The target is the proline dipeptidase PepQ from Mycoplasmoidales.

Target sequence: MQLYEIKKSKFYSKVFEINSKAQVSKIIEDLKKQHKKASHICSAFVFRDDQGFLNSGYSDDKEPKGSAGLPLWNLISKHNLSNVLIVSIRYFGGVKLGKGPLMRAYLNSGKIALEAYLNN

Starting nanobody, numbered sequentially along the chain: QVQLQESGGGLVQAGGSLRLSCAVSGSIFSIPIMGWYRQAPGKQREFVASITVAGSANYRDSVKGRFTISRDNAKNTVYLQMNSLKPEDTAVYYCNAVKLGPLPGIIEDEYWGQGTQVTVSS

Predicted starting complex, target first:
Amino acid sequence: MQLYEIKKSKFYSKVFEINSKAQVSKIIEDLKKQHKKASHICSAFVFRDDQGFLNSGYSDDKEPKGSAGLPLWNLISKHNLSNVLIVSIRYFGGVKLGKGPLMRAYLNSGKIALEAYLNN
Amino acid sequence: QVQLQESGGGLVQAGGSLRLSCAVSGSIFSIPIMGWYRQAPGKQREFVASITVAGSANYRDSVKGRFTISRDNAKNTVYLQMNSLKPEDTAVYYCNAVKLGPLPGIIEDEYWGQGTQVTVSS
Repeated sequence: MQLYEIKKSKFYSKVFEINSKAQVSKIIEDLKKQHKKASHICSAFVFRDDQGFLNSGYSDDKEPKGSAGLPLWNLISKHNLSNVLIVSIRYFGGVKLGKGPLMRAYLNSGKIALEAYLNN
Repeated sequence: QVQLQESGGGLVQAGGSLRLSCAVSGSIFSIPIMGWYRQAPGKQREFVASITVAGSANYRDSVKGRFTISRDNAKNTVYLQMNSLKPEDTAVYYCNAVKLGPLPGIIEDEYWGQGTQVTVSS
């Protein structure tokens, strides 16, 4: 996973390749087990199903509405990705971020993971 | 504005091969999600394959191992290599391009080609 750190918060991120909702659910469930002390496990995804329909969504996982999942979705839409799940896992460091700085943090965390994914 | 033109269709005997091309023209600010669909007479249009800008491909189960989608970004062209063709592959094949919108579930733009006929004789 890639690490982004700001204001004592740590954001661990990765891009996963996926082709079903079951895979998304499995990956998120496994990450919850691996990261039991994480404050938030946020994500965005898109995939084309076996009938050709695009399926997409995001999760803020108790962050303020739109502050985590939408920045991650913006990475997907800007690059027209498909069949990916971007996850960013936050460990709260004791310093609160406002909504604007928080959205930028999730965006930056997602960017690092996406760059690693596209360069491999 | 954006136009898709398919080519490479034709008549081929079962077991044979064809390579379809989809040329993309017009102004594109970002590379879209590209794919192939097909429609046989009296049936609904069905997904065949898609490819992302990163080169990741997804296939309908019935064509896995026989069909390969690829793209050449320098030529703005997407290909469908079809091997081991069967009579049930007979259809009009359509190229598709999708630009994702600002929110999940919203498509900003979607484009379709005119189609190319593939006929597989037994």

All structures and binding effects here were predicted by computation, and none was measured.

## Mutant 1

K99→Q + L103→G ranked worse than the starting nanobody, which remained the template. In CDR3, Q99 formed a hydrogen bond to target N80, which lysine had only grazed. However, G103 gave up leucine's faint contact with target L70, and framework D61 came near the like-charged target D50. Repulsion or a floppier loop may have outweighed the new bond.

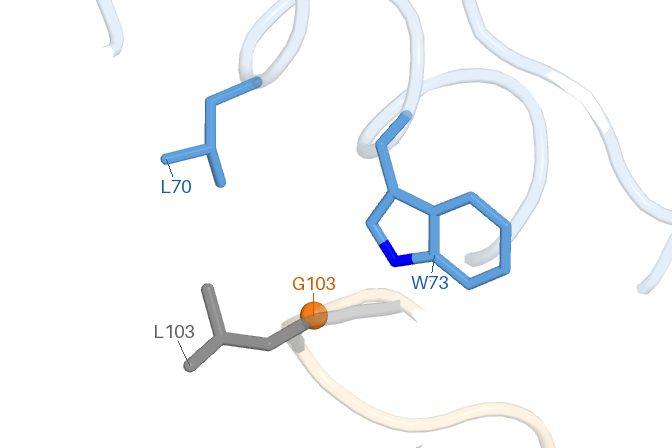
L103→G beside target L70 and W73, with the old side chain gray, the new one orange and target residues blue. Each close-up shows one of several predicted models, with close polar atoms joined by dashes; a bond that most other predictions lack is treated as absent in the text.

## Mutant 2

With S50→W + T52→Y + V53→L in CDR2, computed binding went down. W50 packed against target R48, S82 and N83 and hydrogen-bonded to N83, but Y52 lost threonine's packing on S82, and L53 found no steady partner. Binder I31 and F47 also lost contacts, suggesting that the added bulk displaced the surrounding interface.

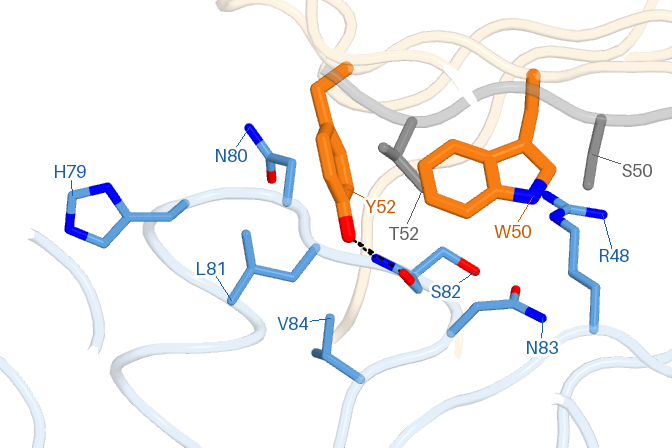
T52→Y and S50→W near target R48, S82 and N83.

## Mutant 3

The modelled interface deteriorated with P32→Y + I33→T + P104→I. In CDR1, Y32 stayed as peripheral as proline, while T33 traded packing on target N80 and S82 for hydrogen bonds to N80. I104 covered the same target residues as proline: S56, G57, Y58 and W73. Framework contacts shifted, with F47 moving from target R48 and Q51 to D50, but no single mutation could be blamed.

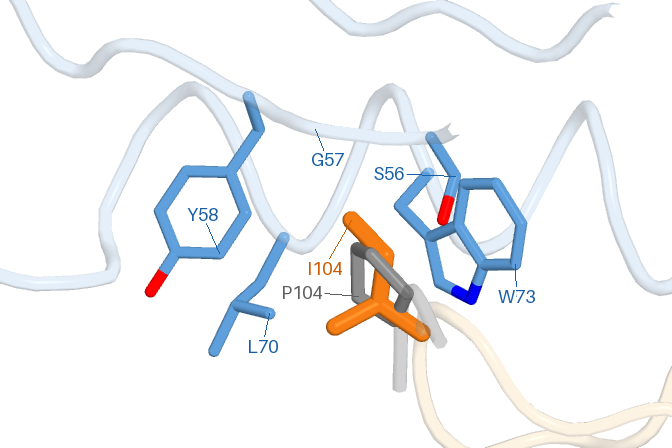
P104→I against target S56, G57, Y58 and W73.

## Mutant 4

T52→Q + P102→Y + P104→Y ranked far worse, and no reliable binding pose emerged. In the template, T52 had rested on target S82, P102 had brushed W73 and N74, and P104 had lain against W73 and the S56–Y58 strand. Proline restricts the backbone, so replacing both with bulky tyrosines may have disrupted the shape of CDR3.

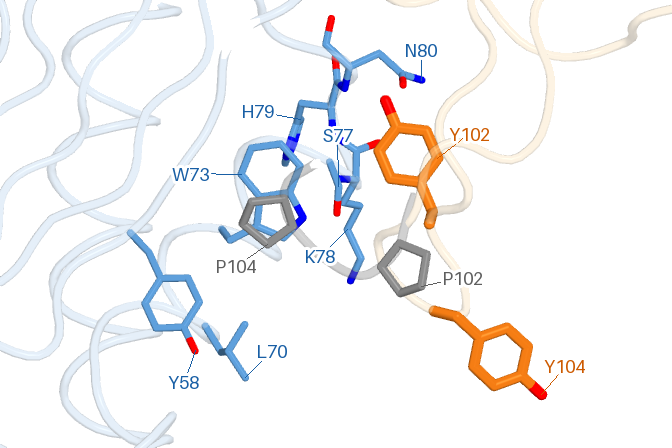
P104→Y and P102→Y near target Y58, L70 and W73, with the mutant laid onto the template's pose.

## Mutant 5

I33→E + T52→S ranked better and became the template. Isoleucine had packed on target N80 and S82, whereas E33 formed a salt bridge with R48 and a hydrogen bond to S82. A carboxylate suits this site because it can both balance arginine's charge and accept a bond from serine's hydroxyl. Binder S52 kept threonine's packing on S82, and P32 settled against target N80, although I31 lost its backbone bond there.

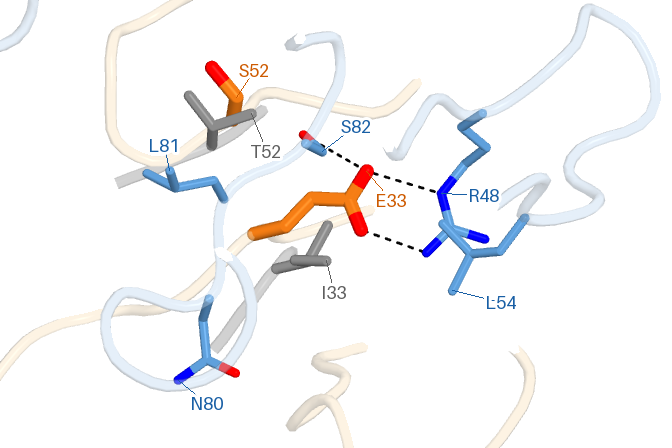
I33→E and T52→S near target R48, N80 and S82.

## Mutant 6

Computed binding fell sharply with Y59→T + P104→L. Binder position 59 hardly reached target D50 with either side chain, and L104 touched the same residues as proline. The visible loss was at binder L100, which stopped packing on target W73, I76 and N80. P104 may have been holding the loop so that L100 could seat, though Y59→T could also have contributed.

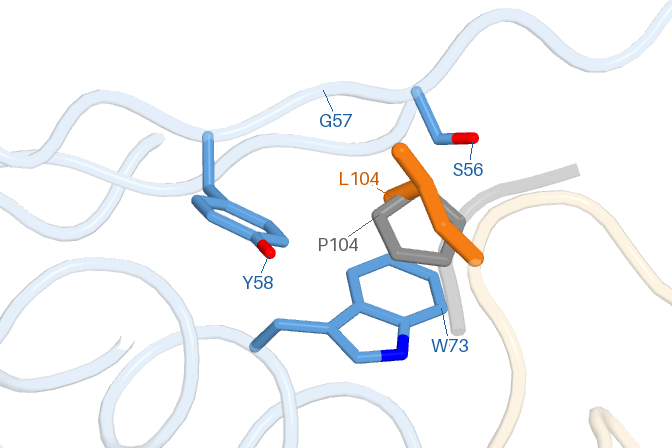
P104→L against target S56, G57, Y58 and W73.

## Mutant 7

L103→Y ranked about level with the template and was not kept. Leucine had only skimmed target L70 and W73, while the longer tyrosine packed against L70. An aromatic ring is a reasonable partner for leucine, but the extra contact brought no clear predicted gain.

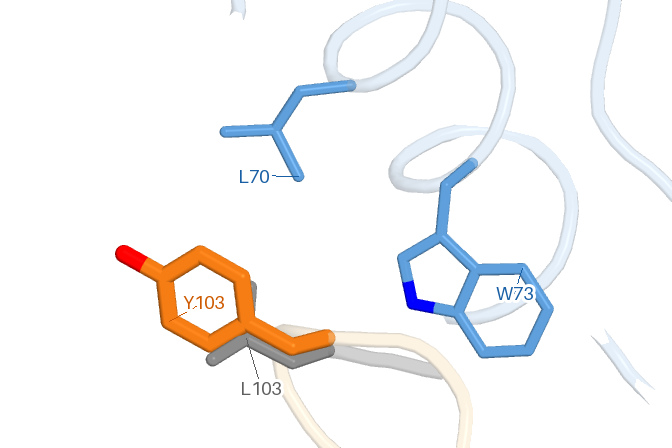
L103→Y beside target L70 and W73.

## Mutant 8

The modelled interface improved with P32→A, which was carried forward. Alanine made less contact with target N80 than proline had, and some binder packing on target S82 and D50 disappeared. In exchange, the backbones of binder I31 and V98 hydrogen-bonded to N80, and K99 bonded to the backbone of target S77. Removing the rigid ring probably let the neighbouring loops settle into better hydrogen-bonding positions.

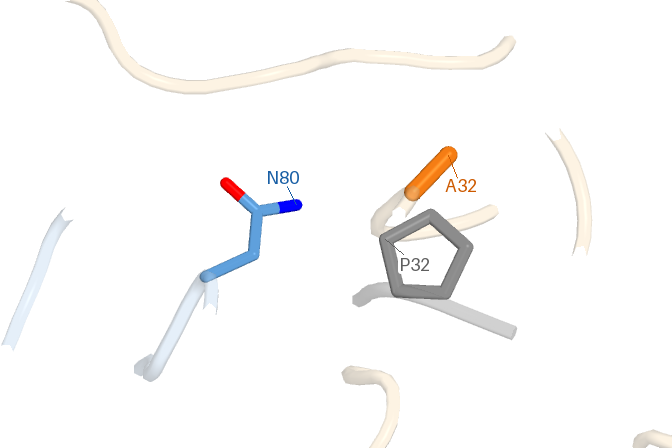
P32→A next to target N80.

## Mutant 9

K99→L + L100→H ranked far worse, leaving no dependable model of the complex. K99 had bonded to the backbone of target S77, which a leucine side chain cannot do. L100 had packed against W73, S77 and N80 on the target's helical face, where the more polar histidine may have fitted poorly. The two effects could not be separated.

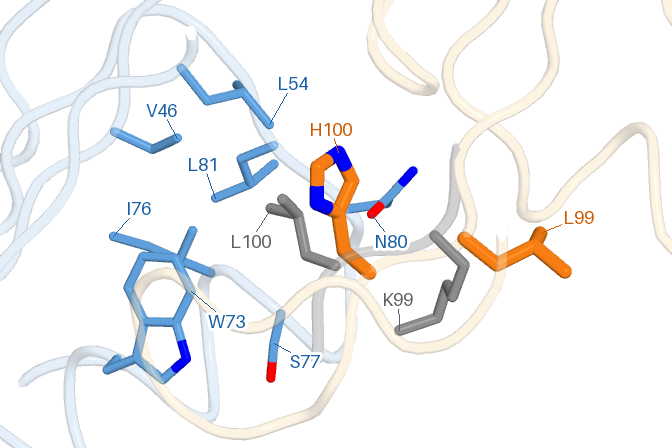
L100→H and K99→L near target W73, S77 and N80, with the mutant laid onto the template's pose.

## Mutant 10

A32→P + L100→G sent computed binding steeply down, and the pose became uncertain. Restoring proline simply recreated mutant 5, which had bound well in the model, so the additional damage pointed to L100→G. Glycine has no side chain to lay against target W73, S77 and N80, and its flexibility may also have loosened the backbone bond to N80.

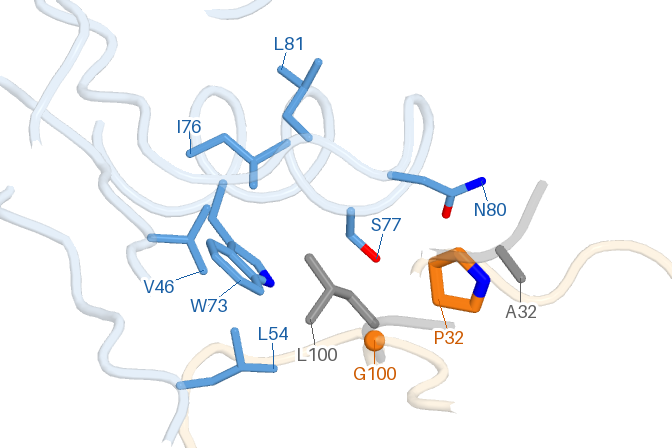
L100→G and A32→P near target W73, S77 and N80.

## Mutant 11

On its own, E33→I made the modelled interface deteriorate severely. Isoleucine returned to packing on target N80 and S82, but the salt bridge to R48 and the hydrogen bond to S82 vanished. Binder S56 and K99 lost their bonds to target N83 and S77 as well. This reversal isolated the value of glutamate and suggested that it had driven the gain in mutant 5.

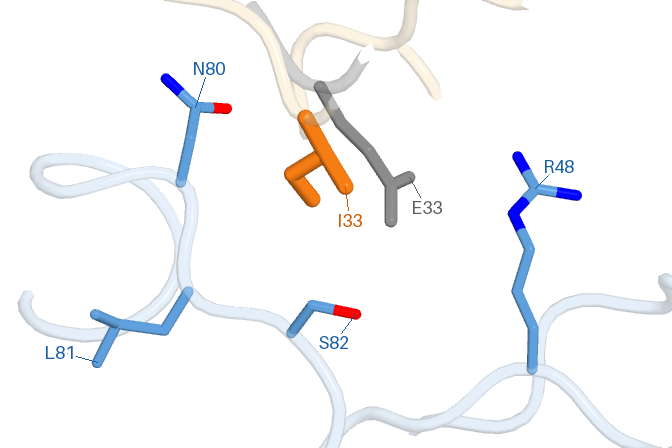
E33→I near target R48, N80 and S82.

## Mutant 12

E33→D + A54→L + N58→F ranked far below the template. D33 kept the salt bridge to target R48, but the shorter side chain lost the packing there and the bond to S82. In CDR2, L54 gained packing on target L118, while F58 packed on N83 without asparagine's hydrogen bond or its contact with R48. Binder S56 also lost its bond to N83. Keeping the charge was apparently not enough when the surrounding polar network was broken.

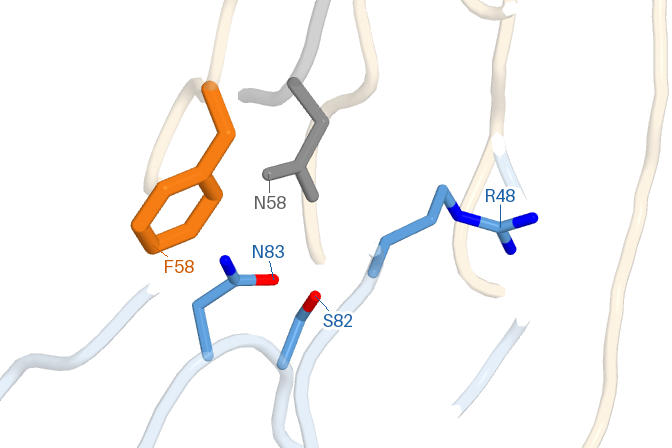
N58→F near target R48, S82 and N83.

## Mutant 13

L103→Y, now on the template carrying A32, left computed binding essentially unchanged and was set aside. Tyrosine again turned a glancing contact with target L70 into firm packing. The position seemed to tolerate a large ring without clearly benefiting from it.

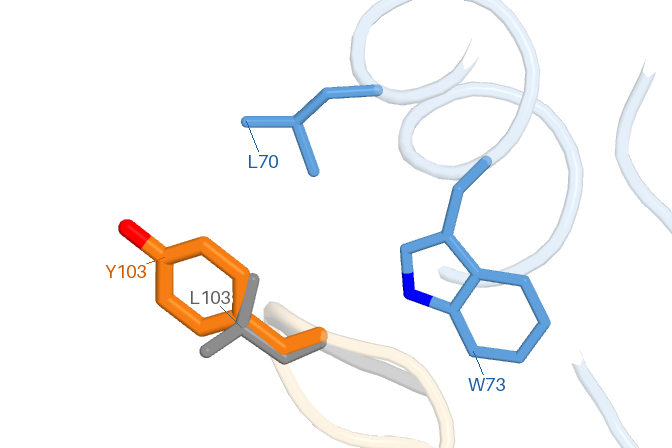
L103→Y beside target L70 and W73.

## Mutant 14

Computed binding went up with S52→G + A54→F + L103→Y, and all three entered the template. Binder A54 had scarcely reached target L118, whereas F54 packed against both L81 and L118, hydrophobic partners well suited to a phenyl ring. G52 removed a side chain that had made little contact, and Y103 lay on target L70. Since L103→Y alone had been neutral, the gain probably came from CDR2. F54 offered the clearest explanation, but it was never separated from G52.

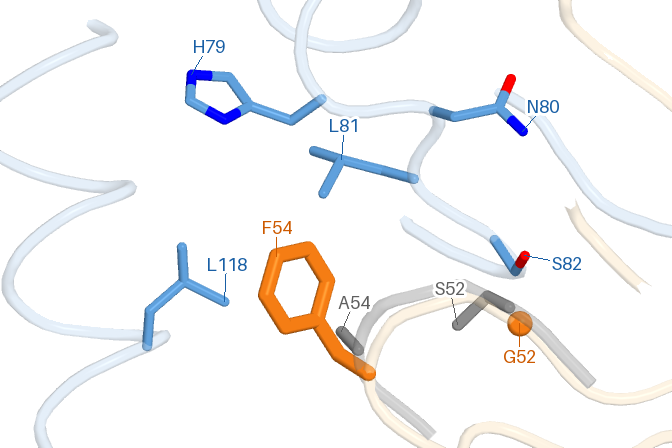
A54→F and S52→G near target L81, S82 and L118.

## Mutant 15

G101→F + P102→K + P104→R ranked far worse than the template. The backbones of G101 and P102 had hydrogen-bonded to target W73, and P104 had packed on W73 and the adjacent strand. F101 and R104 made no lasting contact, and K102 only brushed the helix. Binder E33 and S56 also lost hydrogen bonds. These large side chains probably could not reproduce the compact turn formed by glycine and proline.

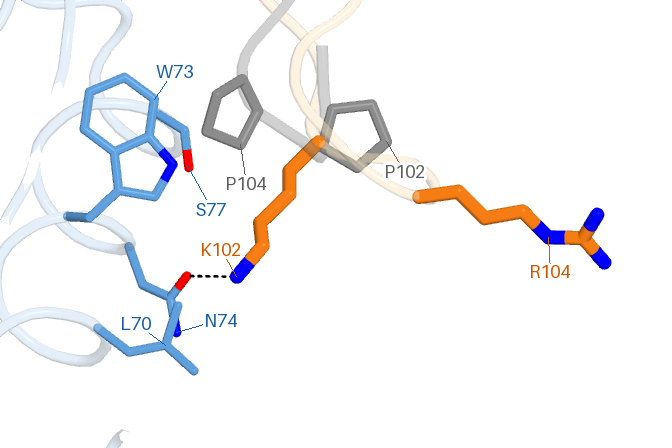
P104→R and P102→K near target L70, W73, N74 and S77, with the template laid onto the mutant's pose.

## The resulting design

Mutant 14 was the best overall, ranking far better than the start and having a confidently predicted interface. It carried P32→A + I33→E + T52→G + A54→F + L103→Y.

Final sequence: QVQLQESGGGLVQAGGSLRLSCAVSGSIFSIAEMGWYRQAPGKQREFVASIGVFGSANYRDSVKGRFTISRDNAKNTVYLQMNSLKPEDTAVYYCNAVKLGPYPGIIEDEYWGQGTQVTVSS

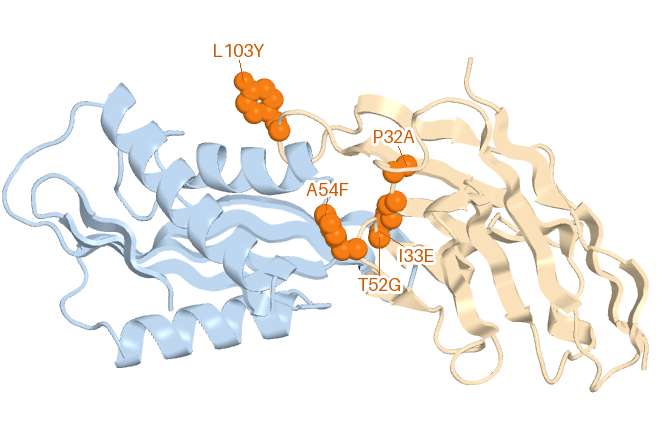
The final complex, with the target pale blue, the binder pale orange and side chains that differ from the start as orange spheres.

## What this target wants

The predictions favored a polar network around target R48, S82 and N83. Glutamate at binder position 33 had the strongest support, reaching both R48 and S82, with Y37, S56 and N58 supplying further hydrogen bonds and F47 adding packing. Alanine was preferred to proline at binder position 32, apparently helping nearby backbone groups engage target N80.

Around target W73, the models favored leucine at binder position 100, flanked by K99 and a compact loop built on G101, P102 and P104. Every mutant that replaced P104 ranked worse, although each carried other mutations too. Binder position 103 accepted leucine or tyrosine. Facing target L81 and L118, phenylalanine at binder position 54 was favored in combination with glycine at 52.

The predictions argued against removing the acid at binder position 33, stripping the side chain from 100, and combinations that crowded positions 50–53 or rebuilt the CDR3 turn. A new contact was of little value when established ones were lost elsewhere.